Scientist: The target is ferrous iron transport protein A from a Lentisphaerota bacterium, and the binder is an antibody Fv.

Target: MEKVLTGSEMTLADLPIGMKAVIVGMTDAMRGRKKFADAGMVAGTELAMEGHAPFGSLLRVRVMDSSLTLHKNDGANILVKAY

Starting design: VH: EVKLEESGGGLVQPGGSMKLSCAASGFDFSIKKMDWVRQSPEKGLEWVAEIRAKSLNYATNYAESVKGRFTISRDDSRSVVYLQMNNLKPEDTGIYYCTGMALAYWGQGTTLTVSS VL: DIVLTQSPASLAVSLGQRATISCRASESVSDEYTNNLNWFQQKAGQPPKFLIYAASNLMSGVPARFSGSGSGTDFSLIIHPVEEDDTAVYFCQQYLDFPLTFGGGTKLEIK

The two are predicted to dock like this:
Amino acid sequence: MEKVLTGSEMTLADLPIGMKAVIVGMTDAMRGRKKFADAGMVAGTELAMEGHAPFGSLLRVRVMDSSLTLHKNDGANILVKAY
Amino acid sequence: EVKLEESGGGLVQPGGSMKLSCAASGFDFSIKKMDWVRQSPEKGLEWVAEIRAKSLNYATNYAESVKGRFTISRDDSRSVVYLQMNNLKPEDTGIYYCTGMALAYWGQGTTLTVSS
Amino acid sequence: DIVLTQSPASLAVSLGQRATISCRASESVSDEYTNNLNWFQQKAGQPPKFLIYAASNLMSGVPARFSGSGSGTDFSLIIHPVEEDDTAVYFCQQYLDFPLTFGGGTKLEIK
Repeated sequence: MEKVLTGSEMTLADLPIGMKAVIVGMTDAMRGRKKFADAGMVAGTELAMEGHAPFGSLLRVRVMDSSLTLHKNDGANILVKAY
Repeated sequence: EVKLEESGGGLVQPGGSMKLSCAASGFDFSIKKMDWVRQSPEKGLEWVAEIRAKSLNYATNYAESVKGRFTISRDDSRSVVYLQMNNLKPEDTGIYYCTGMALAYWGQGTTLTVSS
Repeated sequence: DIVLTQSPASLAVSLGQRATISCRASESVSDEYTNNLNWFQQKAGQPPKFLIYAASNLMSGVPARFSGSGSGTDFSLIIHPVEEDDTAVYFCQQYLDFPLTFGGGTKLEIK
């Protein structure tokens, strides 16, 4: 099912370094949702973008006091709004 | 280093067509949404169009003033975003910027002039 | 479309003083999450530079003398103290809904 985004929604992969955002959902193509939920990445979770690895395929985000890494393709399926 | 480089602008008569290109480097283009924003002295900054990444099925959105005349597209293998502009009007005159990362990255722009 | 009206159209401010730039939206740009309003700076001959998102949050590398405030339909960009490098045109931009729209701009000059 294709989600129609509003002007305020982007993916985590679109989030500039240093910008804070809140997770608003995930696309239907997202896999491993339980893994991300167990890591605290669910709708309503606040995060900050710490890094886009230009070498390699990882994104680094801060959730509360912890840094988490995730594959950029997973980040492209996590919907966020700047907060 | 992020780099966005627009090209393809120039002088065109009303009713004409033009295709802009934006070459991107220094980031993973294939997972990012891209936008076109234009600027003129009379209308200021105007958002023109967006195209989402493959994860969002390349969805597009357009400003009302360009719907049906402009088409945004992308080639992920070449890291290029395009703007096909048809039935151009004098009010389309301006500097066209390619932008990415939620409008955090901007090119230097390419100038389109639509005049008799 | 959400229309953003900036005031003043231009202002001249002495070094070290406060500059205040207003942005008024034709309808609320706030939702349950945030105030969907950005600020951009544009110096002559350059593309716009992203300064502030979500009405009040500074982008990385933006000096602390820039601040933003407001909610609903009324927003302000404040520069204090004003420095010579701040000569530019400043734009607000809403991202609540399509089409994304910009204010008409406010020119700041150092007198």

How does it sit?

Colleague: All structures and binding outcomes here are computed, not measured. Numbering is sequential along each chain; H: and L: mark the antibody's heavy and light chains, and unprefixed residues are the target's. The heavy chain covers Leu5, the stretch from Glu9 to Pro16, and Lys72. The light chain covers Thr6 to Ser8, the strand around Val22, and Lys81 to Tyr83.

Scientist: The first step is L:Ala54→Met, where alanine rests against Tyr83. Is the variant predicted to hold on as well as before?

Colleague: No, less well. Methionine also reaches Ala82, but L:Asn57 loses its hydrogen bond to the Tyr83 backbone. The longer side chain may crowd that corner.

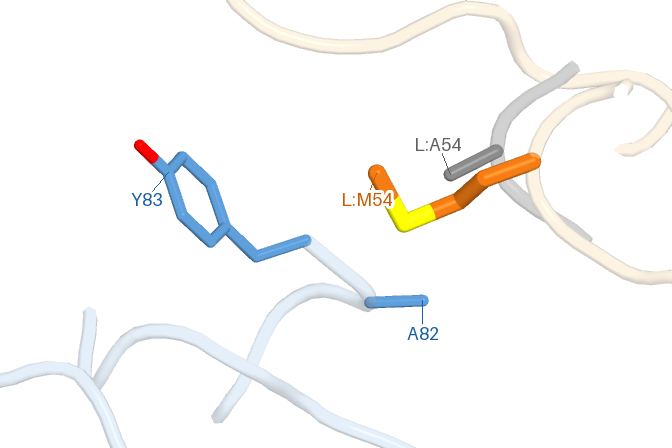
L:Ala54→Met beside Ala82 and Tyr83, with the old side chain gray, the new one orange and target residues blue. Here and below, any dashes link polar atoms that lie close in one sampled model; the text goes by what most predictions agree on, which may be fewer bonds.

Scientist: H:Leu56 lies against Leu5, Thr11 and Leu79. Is H:Leu56→Lys expected to increase affinity?

Colleague: No, a decrease is expected. Lysine only grazes Glu9, Thr27 and Leu79, and H:Arg52 loses contact with Leu5. A charge probably suits this largely nonpolar patch poorly.

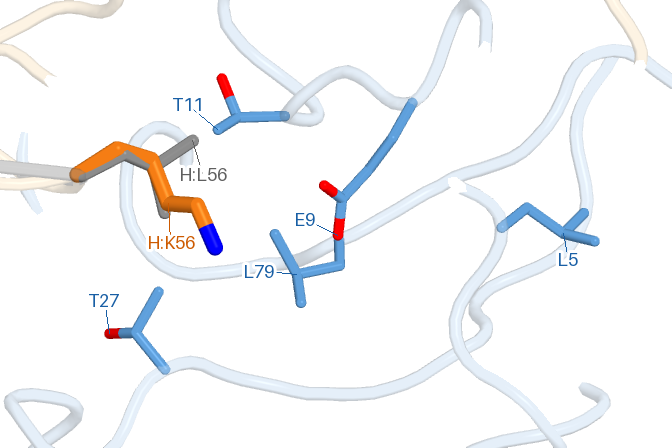
H:Leu56→Lys with Leu5, Glu9, Thr11, Thr27 and Leu79.

Scientist: Next come H:Lys32→Thr and H:Met101→Ser. The lysine hydrogen-bonds to the Ala13 backbone; the methionine touches Asp14, Pro16 and His52. True or false: the pair costs predicted binding.

Colleague: True. Threonine only brushes Asp14, while serine bonds to its backbone. That bond may not repay the lost contacts, though neither mutation can be blamed alone.

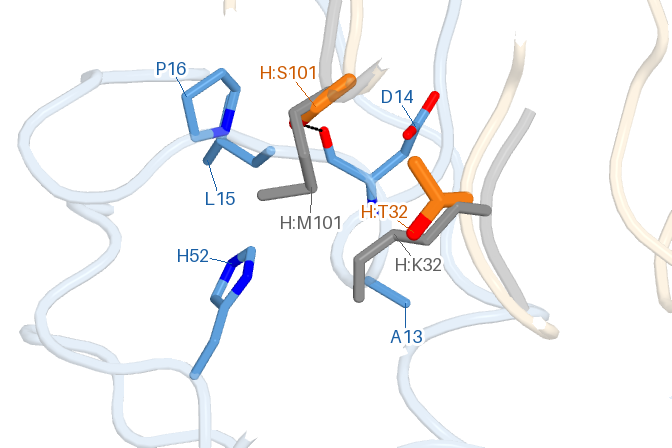
H:Lys32→Thr and H:Met101→Ser near Ala13, Asp14, Pro16 and His52.

Scientist: The framework residue L:Tyr53 touches Met19 and Ala82 and bonds to the Lys20 backbone. What's the modelled outcome of L:Tyr53→Gln?

Colleague: A reduction. Glutamine keeps only Met19, and the L:Asn57 bond to Tyr83 goes too. Tyrosine seems to supply both a broad ring and a well-placed hydroxyl.

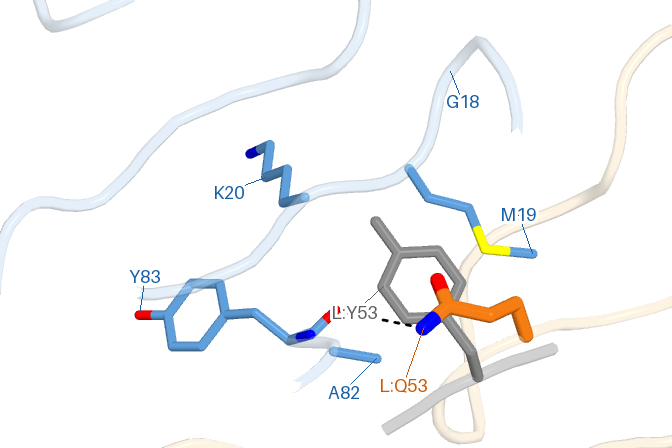
L:Tyr53→Gln with Met19, Lys20, Ala82 and Tyr83.

Scientist: H:Asn57 just skims Glu2. Up, down or flat: predicted binding after H:Asn57→Gly?

Colleague: Flat. Glycine makes no lasting contact, but the asparagine probably contributes little. The starting design remains the running best.

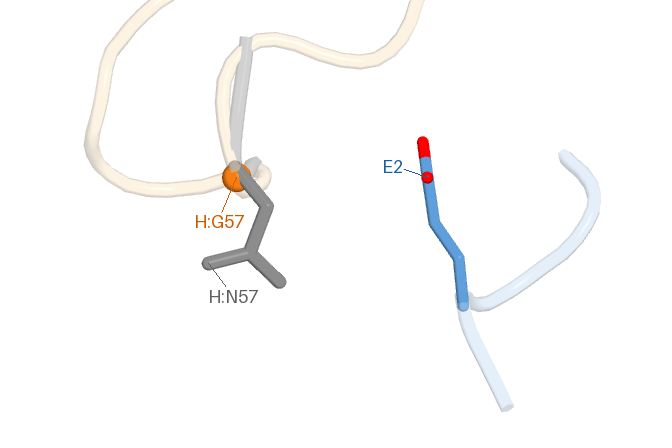
H:Asn57→Gly near Glu2.

Scientist: Now L:Tyr33→Ile, L:Thr34→Asp, L:Tyr53→Phe and L:Ala54→Thr together. L:Tyr33 covers Val22, Val24 and Lys81, L:Thr34 and L:Ala54 touch Tyr83, and L:Tyr53 holds Met19, Lys20 and Ala82. Is this predicted to strengthen or weaken binding?

Colleague: To weaken it. Isoleucine misses Val24, and phenylalanine, lacking the hydroxyl, keeps only Met19. Aspartate still touches Tyr83, and the new threonine bonds to the Tyr83 backbone as L:Asn57 lets go. The losses seem to outweigh that bond, but I can't apportion them.

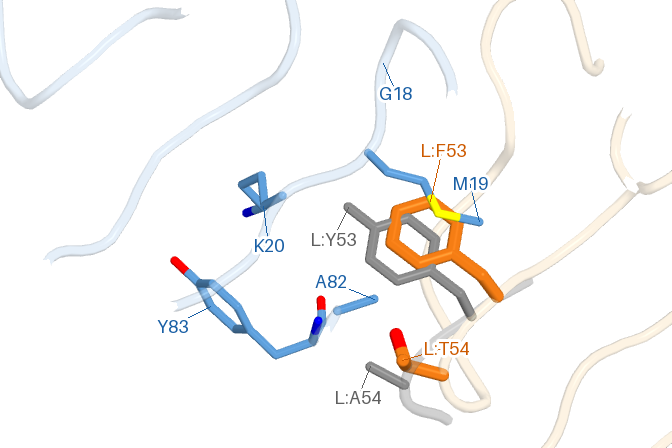
L:Tyr53→Phe and L:Ala54→Thr with Met19, Lys20, Ala82 and Tyr83.

Scientist: H:Ala104 touches Pro16. With H:Ala104→Asp, does the modelled antibody hold on as well?

Colleague: Yes, about as well, so the running best stands. Aspartate still touches Pro16 and finds no charged partner, which suggests it is simply tolerated.

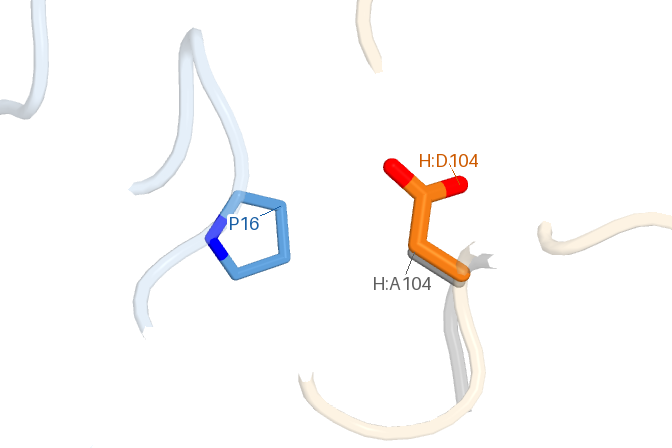
H:Ala104→Asp beside Pro16.

Scientist: H:Ile31 sits against Ala13 and Lys72. Is H:Ile31→Asp expected to raise affinity?

Colleague: No real change is expected, and it isn't kept. Aspartate touches the same residues without forming a salt bridge to Lys72. This position apparently doesn't require a hydrophobic side chain.

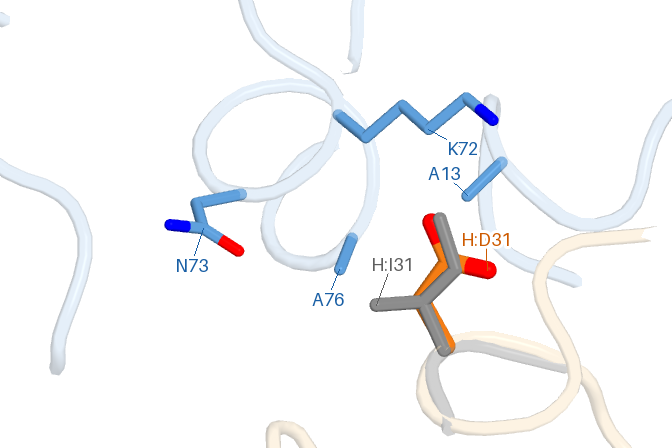
H:Ile31→Asp with Ala13, Lys72, Asn73 and Ala76.

Scientist: Back to the leucine against Leu5, Thr11 and Leu79. True or false: H:Leu56→Asp costs predicted binding.

Colleague: True, and the loss is large. Aspartate makes only glancing contact with Leu5, Thr11 and Thr27. Both charges fare poorly here, probably because they give up hydrophobic contact and are costly to shield from water.

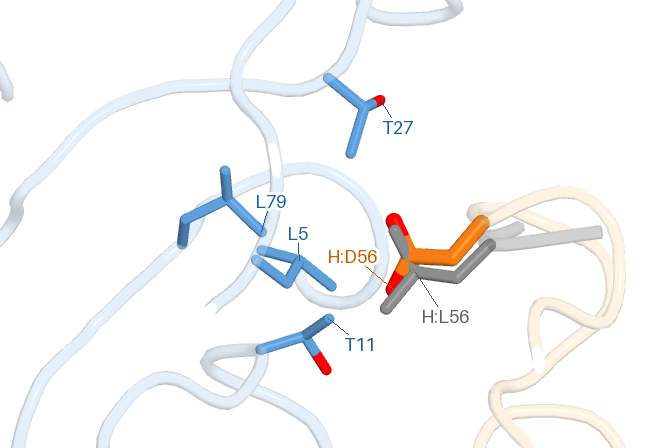
H:Leu56→Asp with Leu5, Thr11, Thr27 and Leu79.

Scientist: This step combines H:Ser55→Ile, H:Leu56→Phe, L:Leu96→Lys and L:Leu100→Phe. H:Ser55 bonds to the Ala76 backbone, H:Leu56 fills its patch, L:Leu96 skims Thr6 to Ser8, and L:Leu100 touches Gly7. What's the predicted outcome?

Colleague: A reduction. H:Phe56 keeps the patch and adds Thr27, L:Phe100 still meets Gly7, and the lysine hardly engages. Isoleucine touches Asn77 but cannot make serine's bond, and H:Lys32 loses its bond to Ala13. Those lost bonds may outweigh the added bulk.

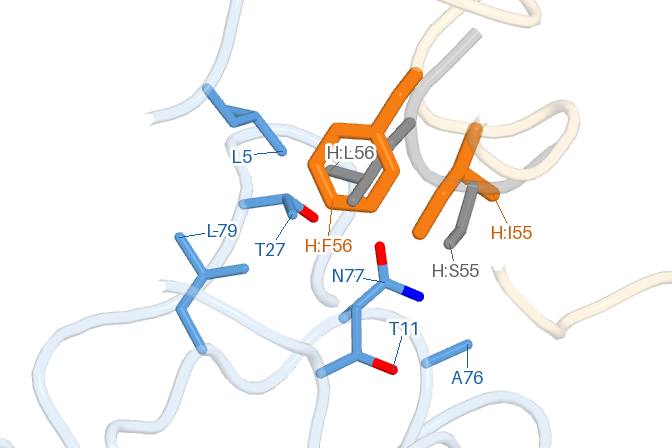
H:Ser55→Ile and H:Leu56→Phe with Leu5, Thr11, Thr27, Ala76, Asn77 and Leu79.

Scientist: Now H:Lys32→Thr with L:Tyr95→Pro. The lysine bonds to Ala13; the tyrosine touches Ser8 and Ala82 and pairs backbone to backbone with Ser8. Is predicted binding up, down or flat?

Colleague: Up, making this the running best. Threonine only brushes Ala13 and Asp14. Proline keeps the Ser8 bond, and neighbouring L:Leu96 gains a backbone bond with Gly7. Proline may hold the loop in a shape suited to this pairing, though neither mutation appears alone.

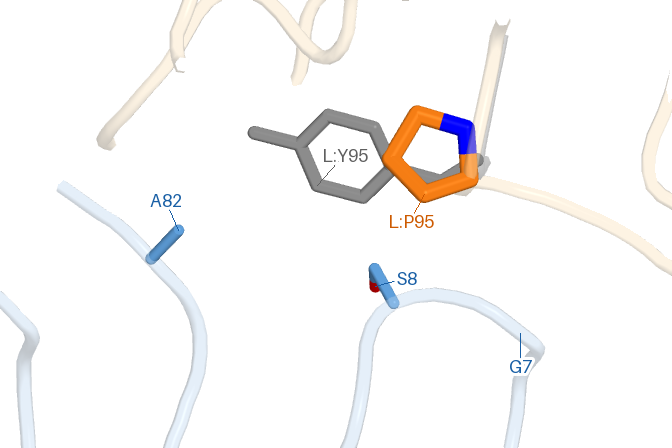
L:Tyr95→Pro with Gly7, Ser8 and Ala82.

Scientist: On that design, H:Ile31 still touches Ala13 and Lys72. Is H:Ile31→Val predicted to strengthen or weaken binding?

Colleague: To strengthen it, and it carries forward. Valine keeps both contacts and adds Ala76. The smaller side chain may settle closer to these helical residues, although similarly short aspartate brings no gain in the starting design.

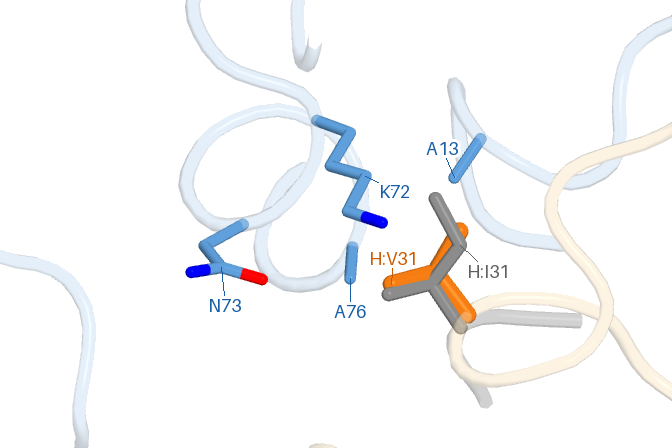
H:Ile31→Val with Ala13, Lys72, Asn73 and Ala76.

Scientist: Next are H:Lys33→Arg, H:Met101→Ser, H:Ala104→Tyr and L:Asn36→Asp. The lysine's backbone bonds to Asp14, the methionine spans Asp14 to Pro16 and His52, the alanine touches Pro16, and the asparagine grazes Ser8. Is the variant predicted to hold on as well?

Colleague: Yes, even better, and all four join the running best. Arginine keeps the Asp14 bond and reaches the Gly7 backbone. Serine bonds to Asp14's backbone and side chain, while tyrosine covers Pro16 and Met19. Aspartate bonds to Ser8 and forms a salt bridge with Lys81, though H:Val31 now touches only Ala13. The richer polar network probably helps, but the credit belongs to the set: the same serine also appears in an earlier pair that loses ground.

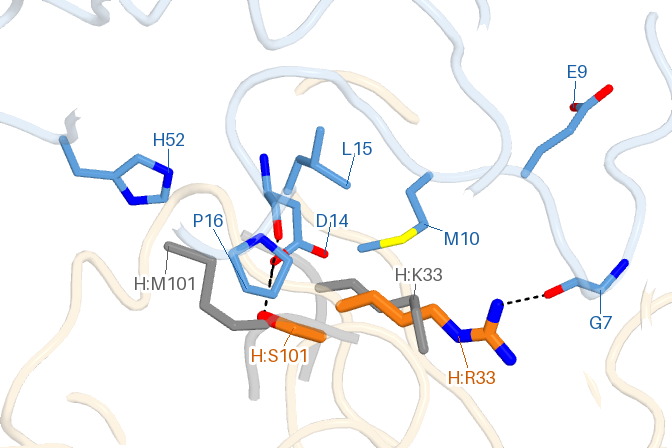
H:Lys33→Arg and H:Met101→Ser with Gly7, Asp14, Pro16 and His52.

Scientist: Then H:Thr32→Ser, H:Leu56→Val, L:Asn57→Phe and L:Pro95→Gln. The old residues touch Asp14, fill the Leu5 patch, bond to Tyr83 and pair with Ser8, respectively. Is higher affinity expected?

Colleague: No, lower. Serine bonds to Asp14, but valine reaches only Leu5, and phenylalanine touches Tyr83 without bonding. Glutamine keeps Ser8, yet the L:Leu96 bond to Gly7 disappears. That fits the idea that proline shapes the loop, though any of these losses could matter.

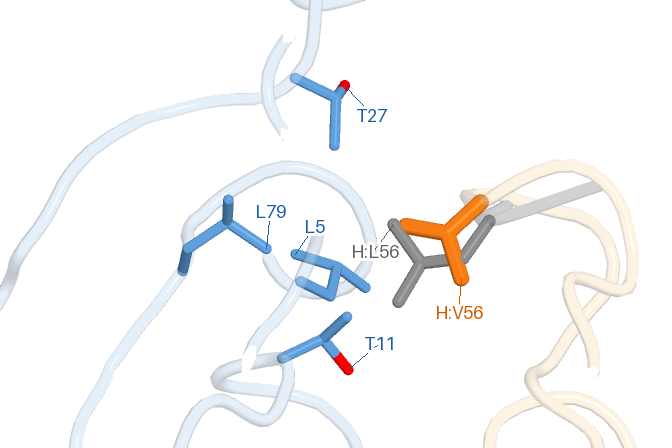
H:Leu56→Val with Leu5, Thr11, Thr27 and Leu79.

Scientist: H:Arg33 bonds to Gly7 and Asp14, and H:Ser101 bonds to Asp14 and touches Pro16. True or false: H:Arg33→Tyr with H:Ser101→Tyr costs predicted binding.

Colleague: True, a great deal. The variant can't be placed reliably on the target, so its contacts are unknown. Two bulky rings may simply not fit around Asp14.

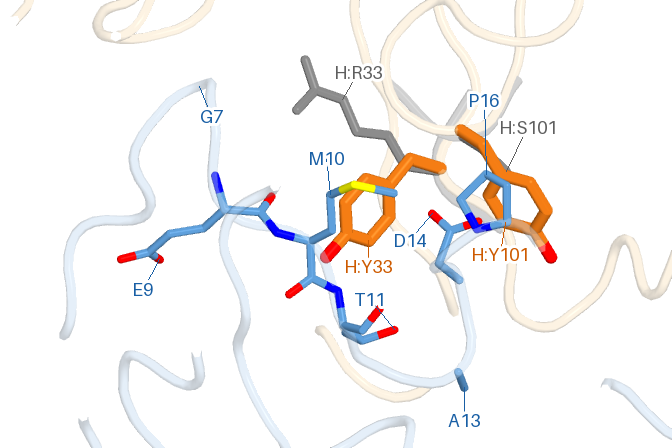
H:Arg33→Tyr and H:Ser101→Tyr laid onto the earlier design's pose, near Gly7, Asp14 and Pro16.

Scientist: With H:Ser101 bonded to Asp14 and H:Ala102 against Met10, what's the computed outcome of H:Ser101→Ile plus H:Ala102→Asp?

Colleague: A large reduction, and the antibody shifts. Isoleucine touches Asp14, Pro16 and His52 without serine's bonds, and aspartate lies against Met10. H:Arg33 loses Gly7, and H:Asp28 loses its salt bridge to Lys72. Since methionine is tolerated at H:101 earlier, the charge beside Met10 may share the blame.

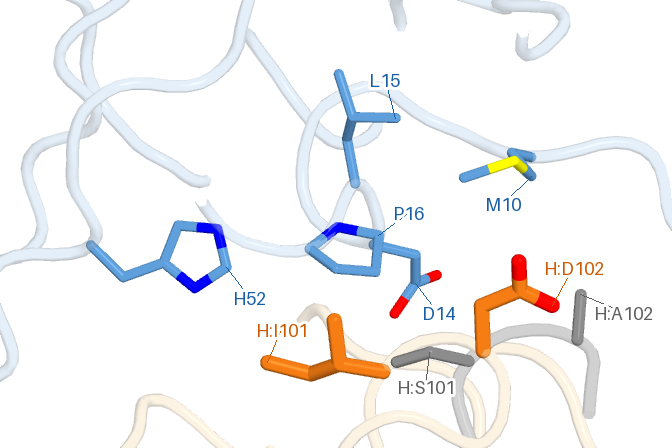
H:Ser101→Ile and H:Ala102→Asp with Met10, Asp14, Pro16 and His52.

Scientist: Which design comes out best overall?

Colleague: The one carrying H:Ile31→Val, H:Lys32→Thr, H:Lys33→Arg, H:Met101→Ser, H:Ala104→Tyr, L:Asn36→Asp and L:Tyr95→Pro. It is predicted to bind far better than the start, with a confidently modelled interface.

Final design: VH: EVKLEESGGGLVQPGGSMKLSCAASGFDFSVTRMDWVRQSPEKGLEWVAEIRAKSLNYATNYAESVKGRFTISRDDSRSVVYLQMNNLKPEDTGIYYCTGSALYYWGQGTTLTVSS VL: DIVLTQSPASLAVSLGQRATISCRASESVSDEYTNDLNWFQQKAGQPPKFLIYAASNLMSGVPARFSGSGSGTDFSLIIHPVEEDDTAVYFCQQPLDFPLTFGGGTKLEIK

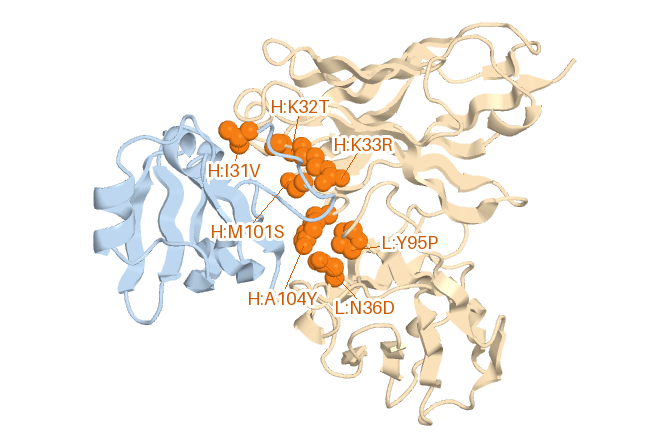
The whole final complex, with the target pale blue, the binder pale orange and side chains that differ from the start as orange spheres.

Scientist: So what does this target want from a binder?

Colleague: The predictions favor leucine at H:56 against Leu5, Thr11 and Leu79, tyrosine at L:53 across Met19, Lys20 and Ala82, and small residues at H:31 and L:54, valine and alanine respectively.

With evidence from combined mutations, they also favor polar partners for Gly7, Ser8 and Asp14: H:Arg33, H:Ser101 and the backbone around L:Pro95. Acidic residues at L:31, L:36 and H:28 meet Lys81 and Lys72, H:Tyr104 covers Pro16 and Met19, and H:Ser55 and L:Asn57 bond to the target's backbone.

The clearest thing to avoid is charge at H:56. The predictions also disfavor extra bulk at L:54, removing the L:Tyr53 hydroxyl, paired tyrosines at H:33 and H:101, and isoleucine at H:101 alongside aspartate at H:102.